# Reviewing a minibinder interface on a DUF1905 protein

A phenylalanine on a loop marked this site, with side chains from two binder helices and a binder loop gathered around it. Beside it lay a sheet surface rich in aromatic residues. The target was a DUF1905 domain-containing protein from Micrococcales, and the design an 86-residue minibinder.

Target sequence: MDQTFEFTAVLWPWRARNQMWTFVTVPDDISDEVEALQSEKRRGFGAVKVRVTVGGTVWDTSMFPSKEHSAYILPIKAAVRKAEGMALDDAVAVSMKLIAV

Starting binder: NIKGFNMTKKELYKTFDEQTKELLKMIEEFRKLKKEKPGSKELDDLRSEIEDTHLMIFYVANLHLSEPKEDIMDKIKKIINKVFNQ

Predicted structure:
Amino acid sequence: MDQTFEFTAVLWPWRARNQMWTFVTVPDDISDEVEALQSEKRRGFGAVKVRVTVGGTVWDTSMFPSKEHSAYILPIKAAVRKAEGMALDDAVAVSMKLIAV
Amino acid sequence: NIKGFNMTKKELYKTFDEQTKELLKMIEEFRKLKKEKPGSKELDDLRSEIEDTHLMIFYVANLHLSEPKEDIMDKIKKIINKVFNQ
Repeated sequence: MDQTFEFTAVLWPWRARNQMWTFVTVPDDISDEVEALQSEKRRGFGAVKVRVTVGGTVWDTSMFPSKEHSAYILPIKAAVRKAEGMALDDAVAVSMKLIAV
Repeated sequence: NIKGFNMTKKELYKTFDEQTKELLKMIEEFRKLKKEKPGSKELDDLRSEIEDTHLMIFYVANLHLSEPKEDIMDKIKKIINKVFNQ
């Protein structure tokens, strides 16, 4: 079954050791649905491979569970942010599709 | 809550060590594949896996693990930068 998820979420920064990464938090209902589709807890940190569309940019990445957010967090790389003219704290419209591995 | 992150501290350290070993293995594979098949889809896919794995272990190390793991992360970042840029 085709599992495409669409949502809007705020772009937030995470900084550590002179590096900045940016994420969106996957909404609770979608996070729960994605978790239910995973058969069993996998090795690694529970990462889920996704194909993501934001504006005109499509890329593959892994999103992973965050205890701090009680949800999956999806990294938005700097190149995507620049290509789409995104700023921190912007609401970002996301379409993502689970990738079978 | 999300099942994938309901890990004990012991499980986190074990997983961090395993993922770090996997990352280093992927970096070595990238070095070889870059020489054998430069510009290939396979190389691009491996680069993405390295980047994803690096981010995951860096995030976990900074939030859940001790400072010594942070020092290892600095070394890993330098290795990745060298290998990607050669």

All structures, and all verdicts on whether binding rose, fell or held, were computed rather than measured. Substitutions were always in the binder, and each variant was built on and compared with the reference, the best design up to that point.

## Helix 2 and the N-terminal loop

Met56Glu + His64Arg changed two helix 2 residues: the methionine lay against target Ala47 and Phe64, and the histidine grazed target Glu68. The variant was predicted to gain affinity and became the reference. Glu56 rested against target Phe45 and Phe64, Arg64 met target Lys67 despite their like charges, and binder Asp52 gained a salt bridge to target Lys77. The helix may have seated better, though neither substitution could be credited alone.

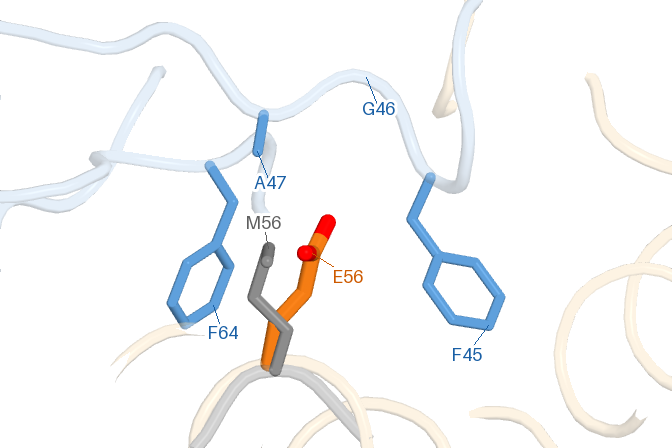
Met56Glu, with the old side chain in gray, the new one in orange, and target Phe45, Ala47 and Phe64 in blue. These views use one predicted model apiece and draw its polar contacts as dashes; the text counts only contacts that most of the models share.

Gly4Leu + Leu55Phe replaced a loop glycine at the fringe of the site and a leucine nestled among target Trp21, Phe23, Phe64 and Pro75. With this pair, predicted binding fell sharply. Phe55 kept only Trp21 and Phe64 of those partners, and Leu4 merely brushed target Pro65. The rigid ring may have fitted poorly in the leucine's pocket.

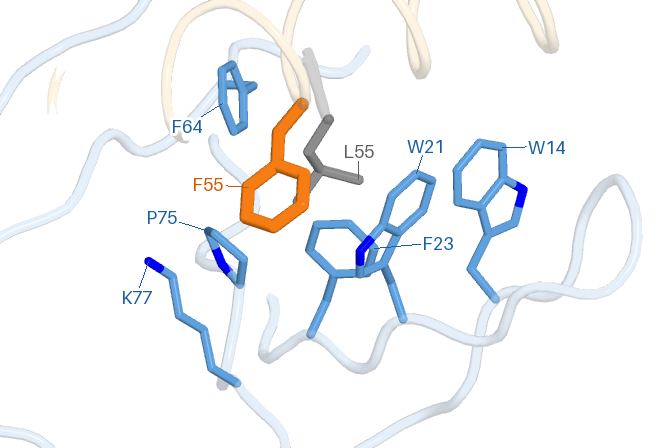
Leu55Phe among target Trp21, Phe23, Phe64 and Pro75.

Ile2Ala + Gly4Tyr enlarged the same glycine and shortened an isoleucine that touched target Glu35, Pro65, Ala71 and Tyr72. Against the reference, it lost on computed affinity. Tyr4 took over that patch and hydrogen-bonded to target Asp32, but Ala2 held no stable contact and binder Lys3 lost its backbone hydrogen bond to target Glu35. The tyrosine apparently did not repay what the loop gave up.

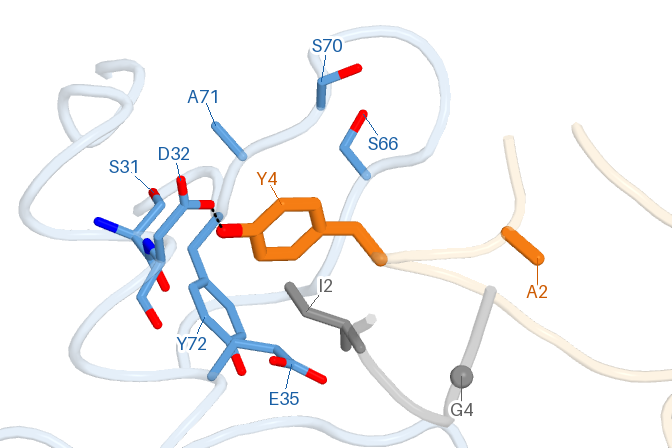
Ile2Ala + Gly4Tyr near target Asp32, Glu35 and Tyr72, with the old binder overlaid on the new pose.

Asp52Asn neutralized a residue that hydrogen-bonded to target Thr61 and the Ser62 backbone and paired with target Lys77. The result was a predicted regression. Asn52 retained only the threonine as a partner, suggesting that the charged carboxylate held this polar network together.

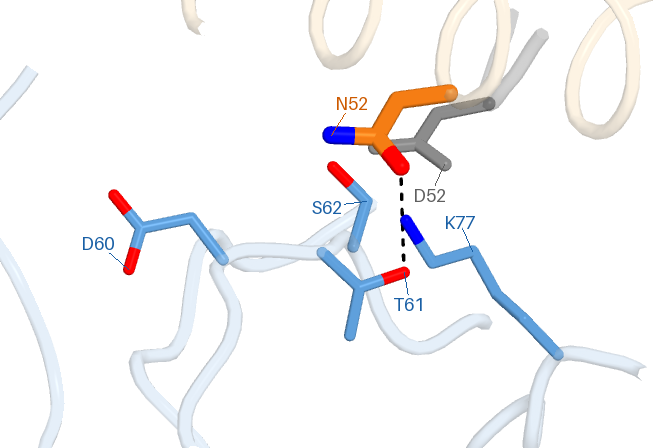
Asp52Asn beside target Thr61, Ser62 and Lys77.

Phe5Ile + His54Tyr exchanged a loop ring that lay along target Pro65, Ser66, Lys67, Ser70 and Ala71, and a histidine that scarcely reached target Gln19. This variant was expected to bind more tightly, and both substitutions were carried forward. Tyr54 hydrogen-bonded to target Gln19 and packed against it and Trp21, while Ile5 made only glancing contacts. The tyrosine's longer reach was a plausible contributor, but it was never tested alone.

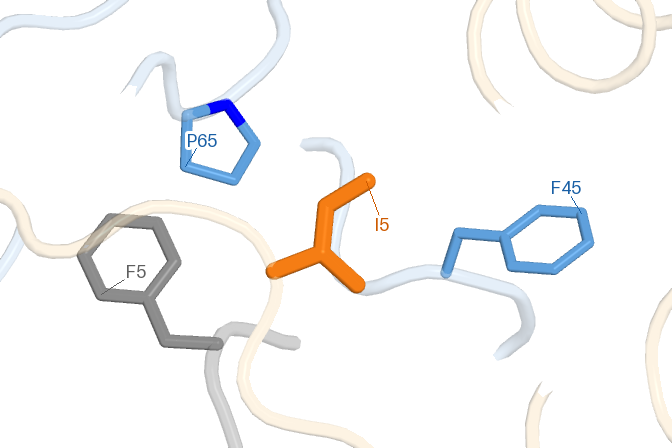
Phe5Ile near target Phe45 and Pro65, with the old binder overlaid on the new pose.

## The aromatic sheet and its margins

Glu56Leu + Lys77Leu removed a glutamate that touched target Phe45, Ala47 and Phe64 and hydrogen-bonded to the Phe45 backbone, along with a helix 3 lysine resting on target Gln19. Modelled binding dropped steeply. Leu77 kept the lysine's contact, whereas Leu56 reached both phenylalanines but could not supply the hydrogen bond. Position 56 seemed to need a polar tip despite its aromatic neighbors.

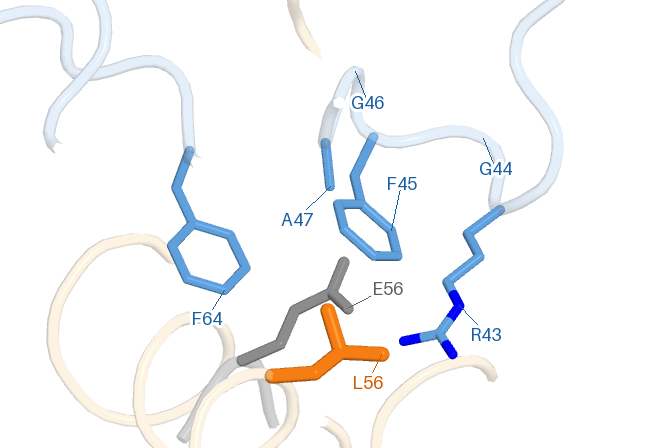
Glu56Leu beside target Phe45, Ala47 and Phe64.

Leu55Phe + Glu56Asp enlarged the pocket leucine and shortened that backbone-binding glutamate. Against the reference, the variant lost heavily on predicted affinity. Phe55 touched target Trp14, Trp21, Phe23 and Phe64 but missed Pro75, and Asp56 lacked the hydrogen bond. Poor pocket fit, insufficient reach or both could have been responsible.

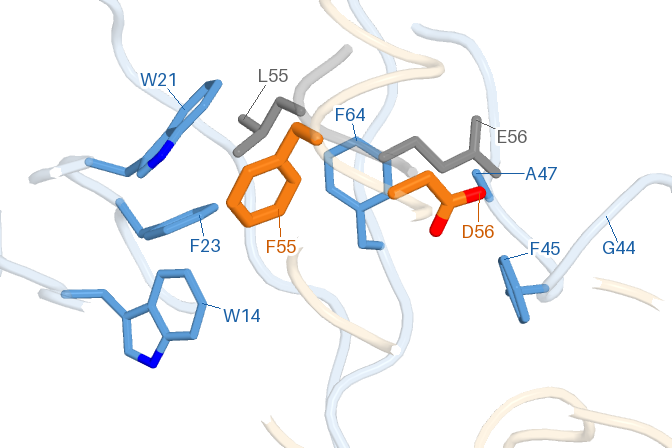
Leu55Phe + Glu56Asp with target Trp21, Phe23, Phe45 and Phe64.

Tyr59Phe + Lys77Gln took the hydroxyl from a tyrosine lying on target Trp14, Phe64 and Ile73 and neutralized the lysine next to target Gln19. The computed outcome was a large regression. Phe59 lost contact with target Phe64, while Gln77 hydrogen-bonded to target Gln19. These modest changes did not readily explain so large a loss.

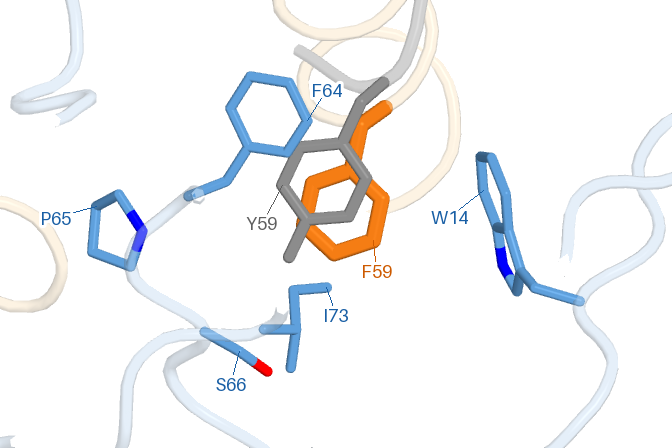
Tyr59Phe with target Trp14, Phe64, Ser66 and Ile73.

Ile57Leu altered a residue that only skimmed target Phe45. The variant was predicted to keep about the same affinity and was not adopted. Leu57 packed against the ring, but binder Glu56 lost its hydrogen bond to the target backbone, perhaps an even trade.

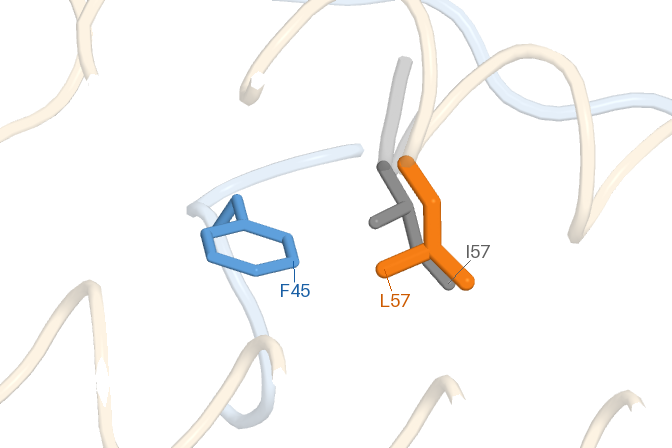
Ile57Leu beside target Phe45.

Tyr59Val + Glu70Leu replaced the tyrosine on the aromatic sheet and a helix 3 glutamate lying against target Arg17. With both made, predicted binding went down. Leu70 still met the arginine, but Val59 reached only target Trp14, probably being too short to span the sheet to Phe64 and Ile73.

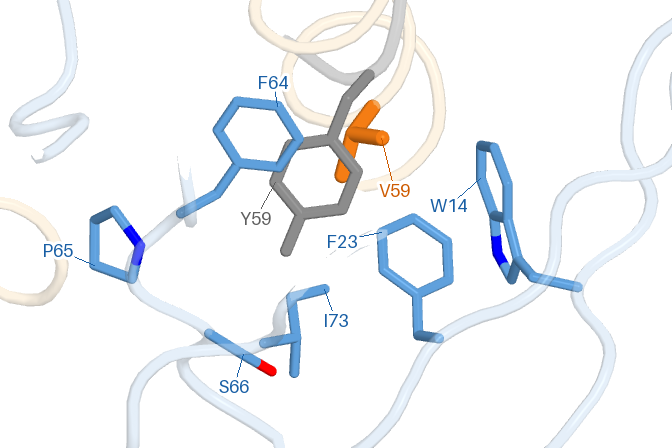
Tyr59Val with target Trp14, Phe64 and Ile73.

Ser48Asp put a charge where a serine had lightly touched target Lys77. It roughly tied on computed affinity, so the reference stood. Asp48 formed a salt bridge with that lysine, which may have added little because the binder already offered acidic partners nearby.

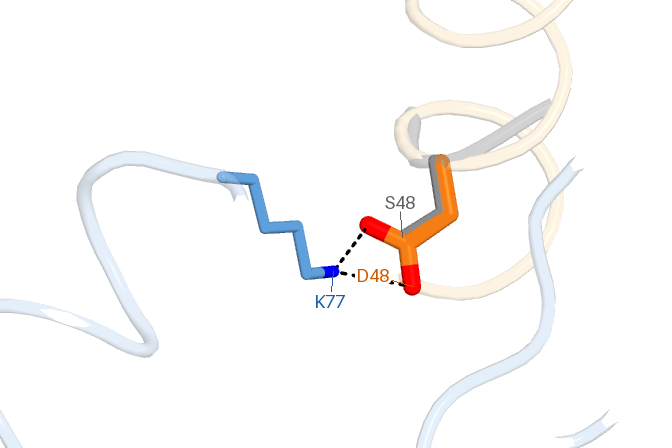
Ser48Asp beside target Lys77.

Leu55Met changed only the leucine held by target Trp21, Phe23, Phe64 and Pro75. The prediction was a step back from the reference. Met55 lost target Phe64 and kept the others, suggesting that leucine's branched shape mattered as well as its hydrophobicity.

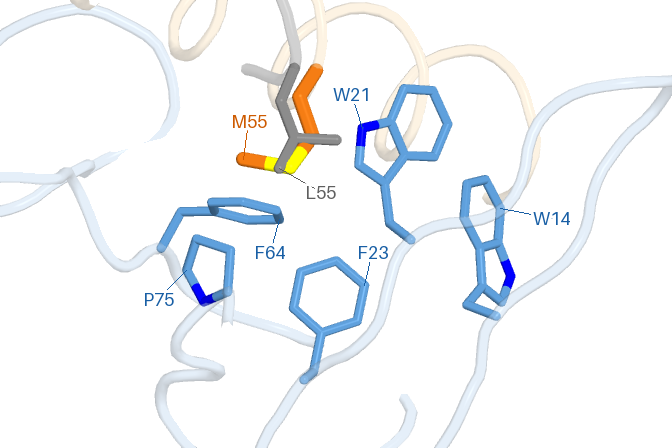
Leu55Met among target Trp21, Phe23, Phe64 and Pro75.

## The target's Phe45 and Arg17 loops and the sheet between

Ile57Lys introduced a charge in place of the isoleucine at the edge of target Phe45. The variant was predicted to lose much affinity. Its complex could not be modelled reliably, so there were no contacts to interpret. Since leucine had been tolerated, a nonpolar residue here may have supported the binder's own fold.

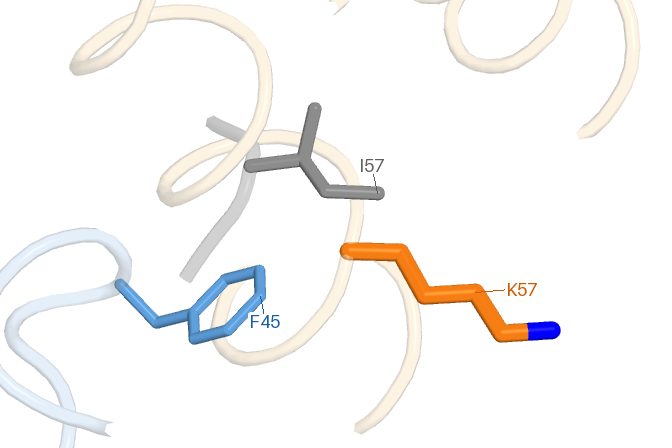
Ile57Lys with target Phe45.

Leu12Pro + Val60Ser changed residues in helices 1 and 2 that both pressed on target Phe45. Together they sent modelled binding far down. The binder shifted: Pro12 left the ring, Ser60 hardly reached it, and binder Met7 lost it too. Proline may have distorted helix 1, though its effect was not isolated.

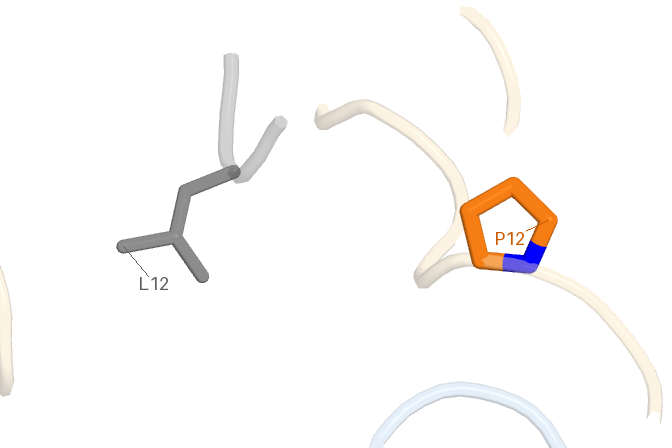
Leu12Pro, with the old binder overlaid on the new pose and no target residue near enough to draw.

Glu70Val replaced the glutamate lying against target Arg17. It won on predicted affinity and became the reference. Val70 kept the same partner, while in the distant binder loop Lys3 regained its backbone hydrogen bond to target Glu35 and other contacts came and went. Valine may have suited the arginine's aliphatic stem, but the contacts gave no clear explanation.

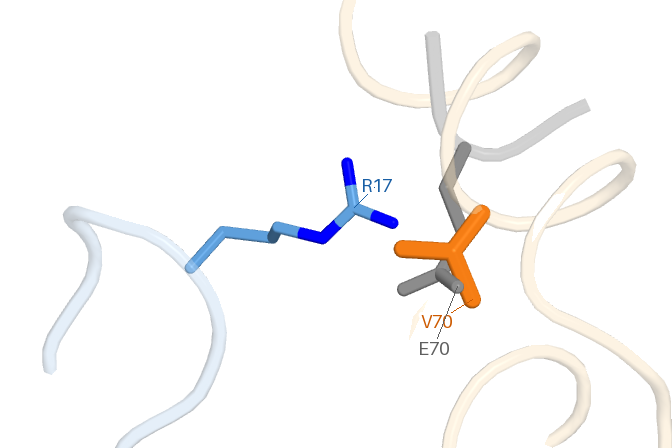
Glu70Val beside target Arg17.

Leu55Gln + Tyr59Phe altered the pocket leucine and the neighboring tyrosine, which in this reference also hydrogen-bonded to target Ser66 and Glu68. The predicted regression was severe. Gln55 lost target Phe23 and Pro75, and Phe59 lost target Phe64 and the hydrogen bonds. An amide in a nonpolar pocket and the missing hydroxyl were both plausible costs.

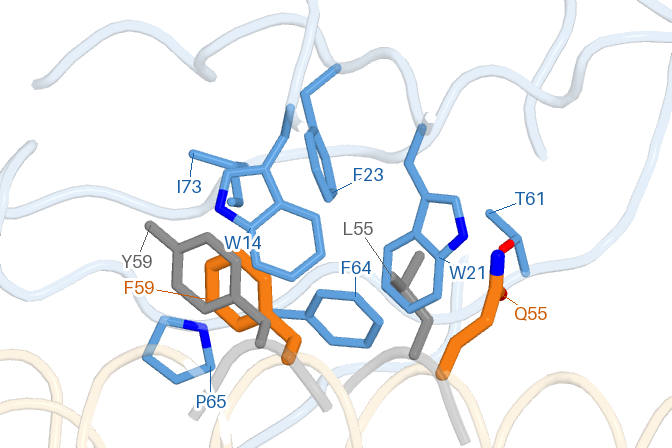
Leu55Gln + Tyr59Phe with target Trp14, Trp21, Phe23, Phe64 and Ile73.

Val60Asn made a polar residue of the valine resting on target Phe45. The variant was expected to hold roughly the same affinity, and valine was retained. Asn60 still lay against the ring, so keeping that contact may have mattered more than strict hydrophobicity.

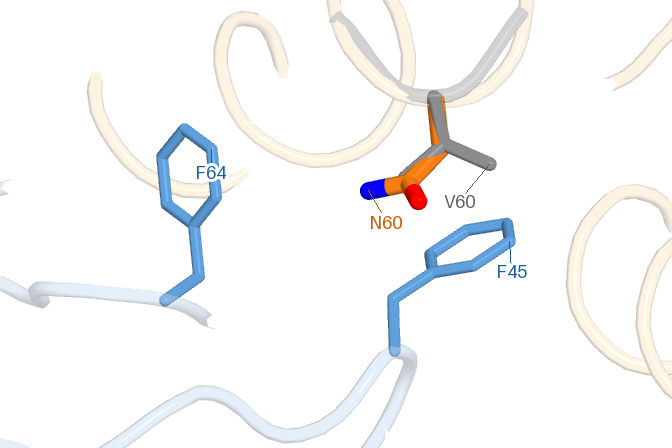
Val60Asn with target Phe45 and Phe64.

## The whole interface

The best design carried Phe5Ile + His54Tyr + Met56Glu + His64Arg + Glu70Val. It ranked far above the start in predicted binding, and its interface was modelled with confidence.

Final binder: NIKGINMTKKELYKTFDEQTKELLKMIEEFRKLKKEKPGSKELDDLRSEIEDTYLEIFYVANLRLSEPKVDIMDKIKKIINKVFNQ

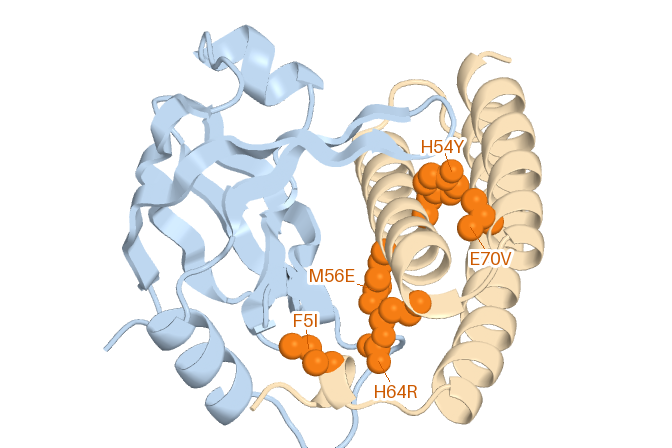
The final complex, with the target in pale blue, the binder in pale orange and the side chains that differ from the start as orange spheres.

The predictions favored an interface carried by binder helix 2. Single substitutions supported leucine at 55, for the pocket of target Trp21, Phe23, Phe64 and Pro75, and aspartate at 52, for target Thr61, Ser62 and Lys77. Paired substitutions pointed less directly to tyrosine at 54 for target Gln19 and Trp21, glutamate at 56 to reach the target backbone at Phe45, and tyrosine at 59 to cover the sheet while offering a hydroxyl.

On the flanks, the favored design surrounded target Phe45 with binder residues including Met7, Leu12 and Val60, kept Ile2 on the patch around target Tyr72, and met target Arg17 with valine at 70 amid acidic neighbors. Aspartate at 48, leucine at 57 and asparagine at 60 were tolerated without benefit. The predictions argued against reshaping position 55, neutralizing 52 or placing lysine at 57 and, on paired evidence only, against replacing Glu56 or Tyr59, trimming Ile2 or putting proline into helix 1.